# Fitting a minibinder to an EthD domain-containing protein

The surface this binder covers on its target, a bacterial EthD domain-containing protein, is a patchwork. It includes a loop near the N-terminus, a helix with an exposed histidine followed by two aspartates, and neighbouring strands and helices that offer nonpolar side chains. The binder is a 76-residue miniprotein with three helices.

Target sequence: MSTATLAPAGQTIAVDVQPFVVEAYYKVRWGSAGEFIRLFKKNHLPILRQQMAEGRILSLKAESPFHHATEDGRWDLRVTITRRNAVVAHDDYDGAALVRRLFPDEATFRREEQHRFELLLSHWDLVITPVDLGRP

Starting binder sequence: SDEDEAELEYDLALMEEYARAMELVLRKYRRAKEEGVTDDPDGDEEARANSLSGYAYQFAVLLHFYLEARERVEQQ

In silico complex, binder last:
Amino acid sequence: MSTATLAPAGQTIAVDVQPFVVEAYYKVRWGSAGEFIRLFKKNHLPILRQQMAEGRILSLKAESPFHHATEDGRWDLRVTITRRNAVVAHDDYDGAALVRRLFPDEATFRREEQHRFELLLSHWDLVITPVDLGRP
Amino acid sequence: SDEDEAELEYDLALMEEYARAMELVLRKYRRAKEEGVTDDPDGDEEARANSLSGYAYQFAVLLHFYLEARERVEQQ
Repeated sequence: MSTATLAPAGQTIAVDVQPFVVEAYYKVRWGSAGEFIRLFKKNHLPILRQQMAEGRILSLKAESPFHHATEDGRWDLRVTITRRNAVVAHDDYDGAALVRRLFPDEATFRREEQHRFELLLSHWDLVITPVDLGRP
Repeated sequence: SDEDEAELEYDLALMEEYARAMELVLRKYRRAKEEGVTDDPDGDEEARANSLSGYAYQFAVLLHFYLEARERVEQQ
């Protein structure tokens, strides 16, 4: 065993009670949604896909609206990320180590991610939970 | 009934799950405060999520869901 400690005896193992679901909304500068999505797919999606392979993310989907809302209500991409549970969603996962492994050309990654965020007008997350429509 | 007991156990387990997540967020907040991490208004997704304001928001969301589950438990 390395110096790292595996889940020690007596530690409460998280029970998968309820998936932790986040809808991420991106409102992009007019004319830039295609470039935003290209950079998302290049520099962010591999991070999410690796977490899926590790069982931390259970599902990932993305949508764009067919019709544009009013400018006040507009968003251009919504990504729904379902994580295994609230504990996994908030643990001390070493995301920086993952980024270094996936993107050894740090300068390009930083420049392109900075560019991706410069294309945004706004971005917000909504944590969502189920509503049981059959319950009185 | 068996259904009532299953619902109670589910909500109690959910309260525990959210409580553990809140503890993790508070640990991250404390570490960020000790390390002098500040909010970066120009930061990317990771910088915003790993800021003092980000952790405070995450805690508030988790607390909200914890309290909703607790409300259901207390109504049983």

Each round makes one or more replacements in the reference, the best binder so far. All structures and outcomes here come from computational prediction and assessment of the interface, not from measurement.

## D44G

Suppose D44G is present: is the binder predicted to become poorer? No, better. The binder's loop aspartate rests against target F117, whereas glycine only grazes target E113. Nearby, binder D40 gains a salt bridge to target R110, and binder D42 meets target Q114. Glycine's flexibility plausibly lets the loop settle. D44G enters the reference.

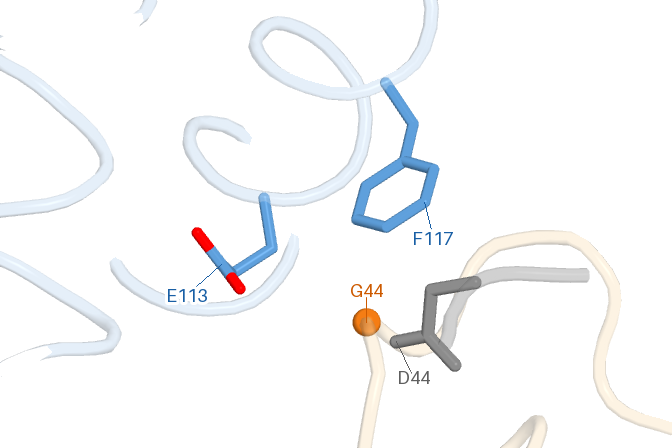
D44G, with the old side chain in gray, the new residue in orange and target E113 and F117 in blue. These views use one predicted model apiece and draw its polar contacts as dashes; the description keeps to bonds found in a majority of the models.

## K28M/R31F

Does K28M/R31F leave predicted affinity intact? No, it drops steeply, and the binder can no longer be placed reliably. In helix 1 of the reference, K28 hydrogen-bonds to the backbone of target H90 and D91, while R31 brushes target D92. Methionine cannot donate those bonds, and both replacements remove positive charge beside an acidic patch, so either could contribute.

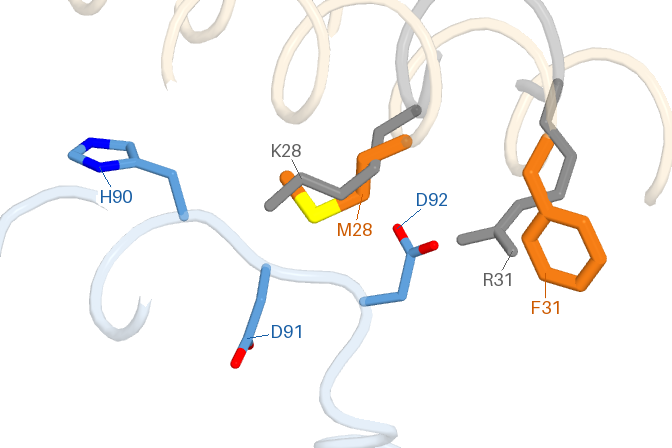
K28M/R31F laid onto the reference pose, beside target H90, D91 and D92.

## Y57R/L62Q

Does Y57R/L62Q raise, lower or preserve modelled binding? It lowers it greatly, leaving no trustworthy arrangement of the complex. In the reference's helix 3, Y57 hydrogen-bonds to the backbone of target D125, and L62 lies against target H90. This face may need its aromatic and nonpolar character, though the two effects cannot be separated.

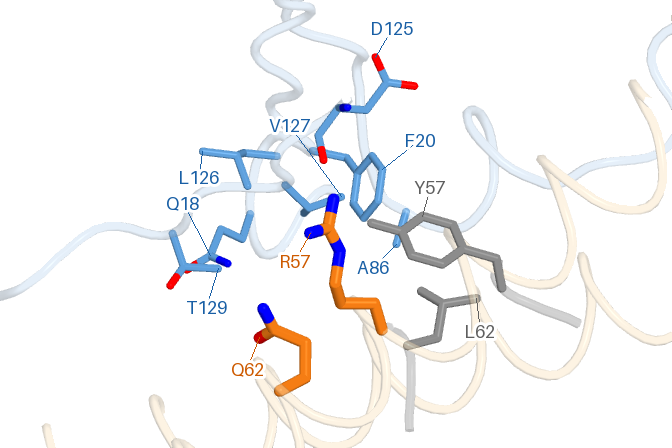
Y57R/L62Q laid onto the reference pose, near target F20, A86, D125 and V127.

## L24H/D42F

Does L24H/D42F represent an improvement in predicted binding? No, a large regression. In helix 1, histidine keeps leucine's contacts with target H90 and D91, while binder position 42 moves from target Q114 to H123. The whole binder shifts, and its D40 loses the salt bridge to target R110. New contacts elsewhere apparently fail to compensate.

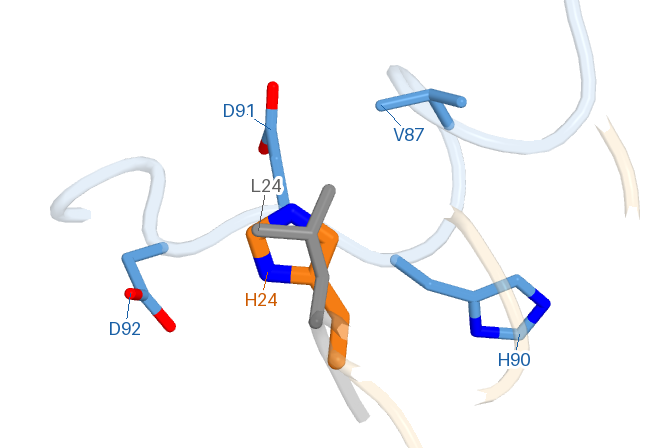
L24H beside target V87, H90, D91 and D92.

## L24F/V61T

What is the expected outcome of L24F/V61T? Probably improved binding. Where leucine meets target H90 and D91, phenylalanine covers V87, D91 and D92. In helix 3, threonine retains valine's contact with target V127. The broader ring is a plausible source of the gain, but neither replacement is tested alone. Both join the reference.

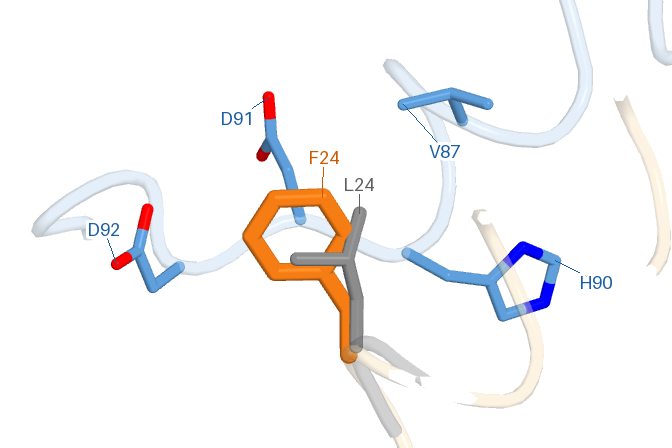
L24F beside target V87, H90, D91 and D92.

## E17R/R48E

Suppose the binder carries E17R/R48E: would it be poorer? Yes, the prediction is weaker binding. Binder E17, in helix 1, hydrogen-bonds to the backbone of target V17 and Q18; arginine bonds to the V15 backbone instead. In helix 2, R48 leans on target F117, which glutamate hardly reaches. Both charge reversals seem to disturb a close fit.

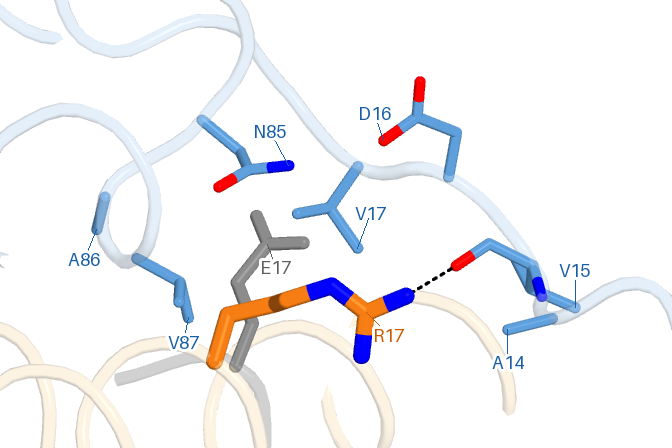
E17R near target V15, V17, N85 and V87.

## E17N/R48M

Does computed affinity survive E17N/R48M? No, it falls sharply, and no dependable binding position emerges. Asparagine may be too short to reproduce glutamate's bonds to the backbone of target V17 and Q18, while methionine removes the positive charge beside the ring of target F117. The reference keeps E17 and R48.

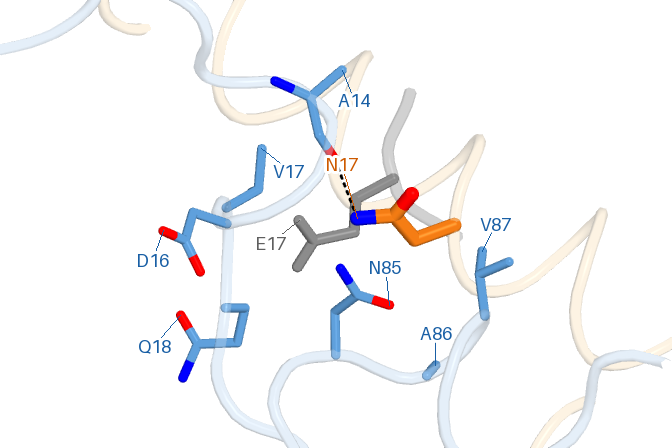
E17N with target V17, Q18 and N85.

## Y10F/K28E

Is predicted binding raised, lowered or preserved by Y10F/K28E? It is lowered severely, and the binder's placement becomes uncertain. Binder Y10, in helix 1, loses the hydroxyl available for bonding to target Q18 and the V17 backbone. Glutamate at binder position 28 cannot donate lysine's bonds and may repel target D91 and D92. A second collapse involving K28 suggests that this lysine matters.

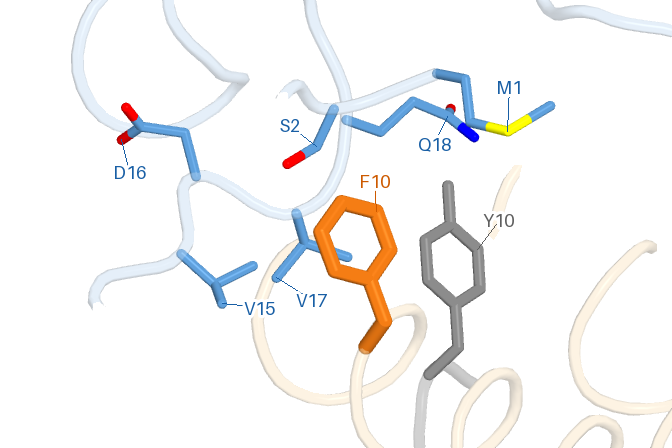
Y10F laid onto the reference pose, near target D16, V17 and Q18.

## L52P/F65L

Is L52P/F65L an improvement in modelled binding? Yes, it is. Both sites lie in helix 3. Position 52 has no consistent target contact before or after, and L65 only skims target F20, V127 and T129, where phenylalanine sits against the latter two. Elsewhere, binder F24 gains target H90, and binder E46 gains target I47. The contacts at the replaced sites do not explain the gain. Both replacements are carried forward.

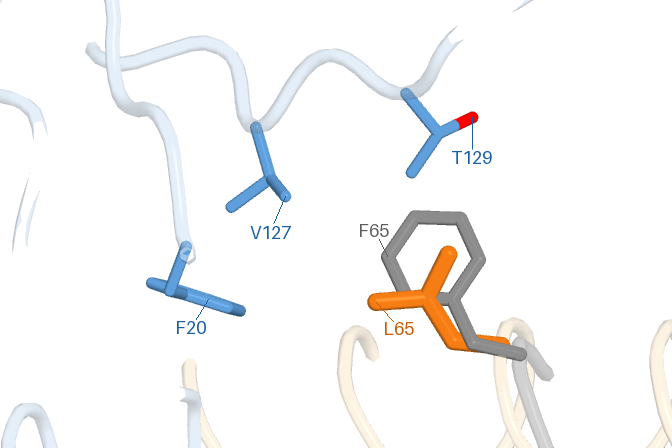
F65L beside target F20, V127 and T129.

## F24Y

What should we expect from F24Y? Probably unchanged binding. Tyrosine covers the same target residues as phenylalanine: V87, H90, D91 and D92. The ring appears to do the work, with little added by the hydroxyl. The reference keeps F24.

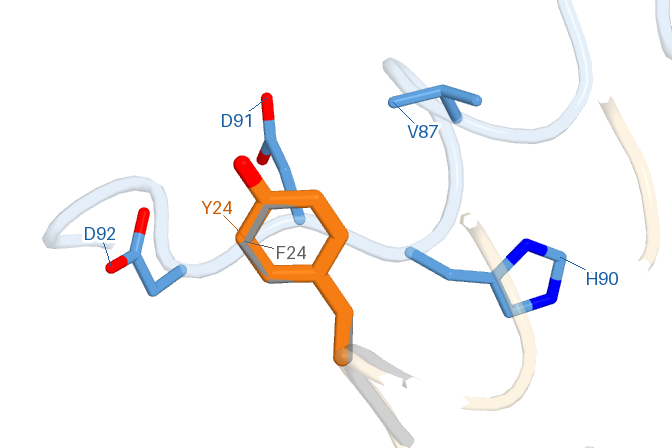
F24Y beside target V87, H90, D91 and D92.

## L14N

Suppose we introduce L14N: is the binder predicted to be poorer? Yes, it is. This helix 1 leucine nestles against target V17 and Q18. Asparagine still touches both and adds a bond to the Q18 backbone, but binder E17 loses its bond to target V17, and binder Y18 its bond to target Q18. A nonpolar side chain seems to support the surrounding network better.

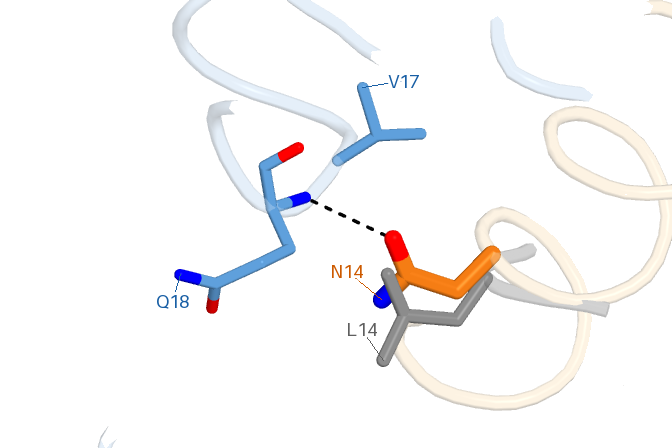
L14N beside target V17 and Q18.

## Y10M/Q58N

Does Y10M/Q58N leave predicted affinity intact? Yes, roughly so. Methionine gives up tyrosine's contact with target V17 and its bond to Q18, while asparagine in helix 3 keeps glutamine's contact with target H90. Binder Y10 thus looks replaceable, which points further toward K28E in the Y10F/K28E round. The reference stays as it is.

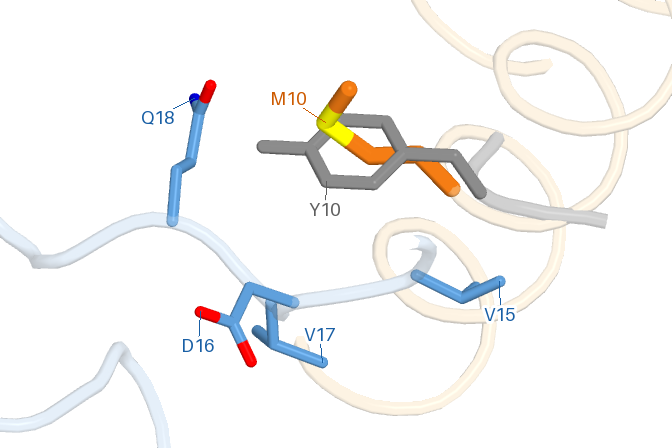
Y10M near target V15, D16, V17 and Q18.

## L12K/L14Q

Does L12K/L14Q raise, lower or preserve computed binding? It lowers it. Binder position 12 makes no lasting target contact with either side chain. Glutamine at 14 loosens leucine's hold on target V17 and Q18, and binder E17 again loses its bond to the target V17 backbone. The resemblance to L14N makes position 14 the likelier cause.

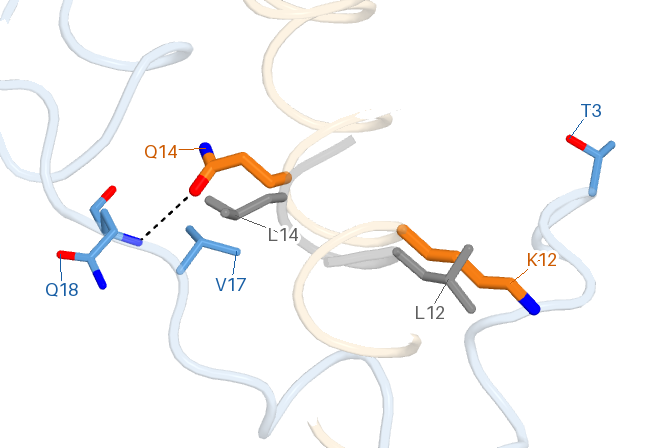
L12K/L14Q with target T3, V17 and Q18.

## E3R/L65P

Does E3R/L65P improve predicted binding? No, it is a regression. Binder position 3 has no steady partner either way, and proline at 65 retains only a faint contact with target T129. Proline may distort this part of helix 3, whereas P52, earlier in that helix, is accommodated. Contacts gained elsewhere do not rescue the variant.

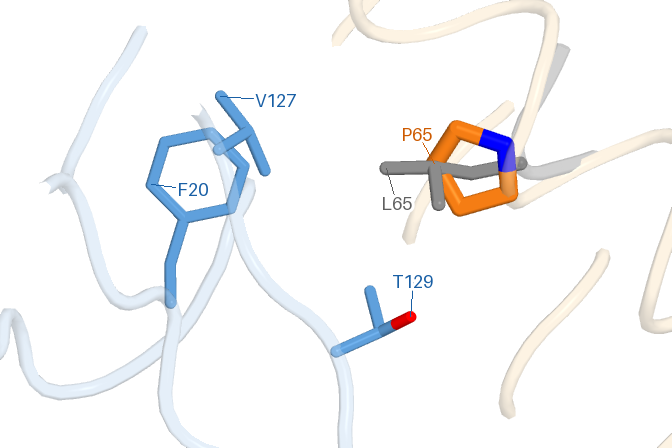
L65P beside target F20, V127 and T129.

## E7Y/L62Y

What is the expected result of E7Y/L62Y? Probably much diminished binding. In helix 1, E7 trades its salt bridge to target R135 for tyrosine contacts with R135 and P136. Binder Y62 keeps leucine's contact with target H90, reaches F20 and A86, and hydrogen-bonds to H90 and the A86 backbone. Binder A21, however, loses target H90. The missing charge pair or crowding by the larger ring may outweigh the additions.

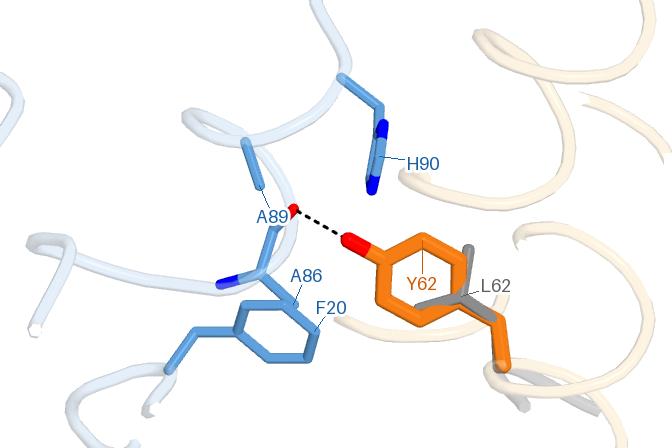
L62Y among target F20, A86, A89 and H90.

## D42G

Suppose D42G is present: would the binder be poorer? No, it is predicted to be about as good as before. The loop aspartate rests on target Q114, while glycine lightly brushes F109, R110, E113 and Q114. Binder P41 now meets target Q114, perhaps making up the difference. The reference keeps D42.

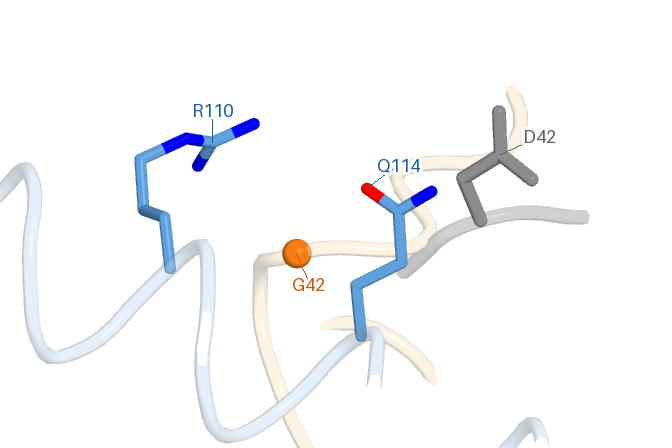
D42G, with the old binder laid onto the new pose, beside target R110 and Q114.

## What this target wants from a binder

The best design carries L24F/D44G/L52P/V61T/F65L. It is predicted to bind far better than the starting binder, and its interface is modelled with confidence.

Final binder sequence: SDEDEAELEYDLALMEEYARAMEFVLRKYRRAKEEGVTDDPDGGEEARANSPSGYAYQFATLLHLYLEARERVEQQ

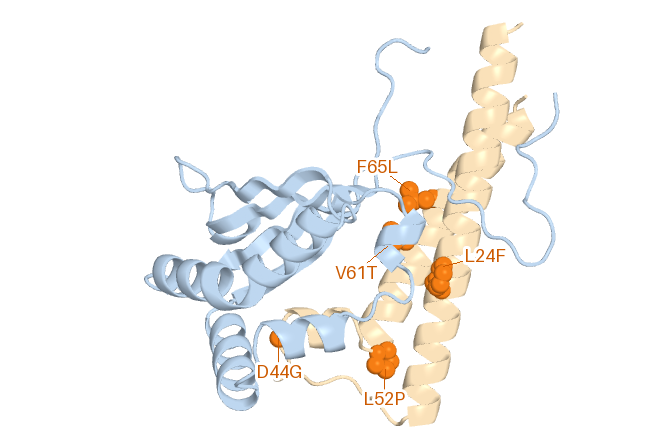
The final complex, with the target in pale blue, the binder in pale orange and side chains that differ from the start as orange spheres.

Along helix 1, the predictions favor nonpolar L14 against target V17 and Q18, E17 bonding to their backbone, phenylalanine or tyrosine at 24 over target V87 and H90 to D92, and K28 donating bonds to the backbone of target H90 and D91. They also favor keeping binder E7 opposite target R135.

In the binder's loop they favor glycine at 44. In helix 2, the best design keeps R48 against target F117, along with E45, never varied, which bonds to target Y26 and R116. In helix 3, the favored arrangement has Y57 at the backbone of target D125, a compact residue at 61 against target V127, and L62 beside target H90. Binder positions 10, 42 and 58 allow some variation.

The predictions disfavor polar amides at binder position 14, loss or reversal of charge at 7, 17, 28 and 48, glutamine or tyrosine at 62, and proline at 65. Apart from position 14, these warnings rest on paired replacements, so the blame for each remains an inference.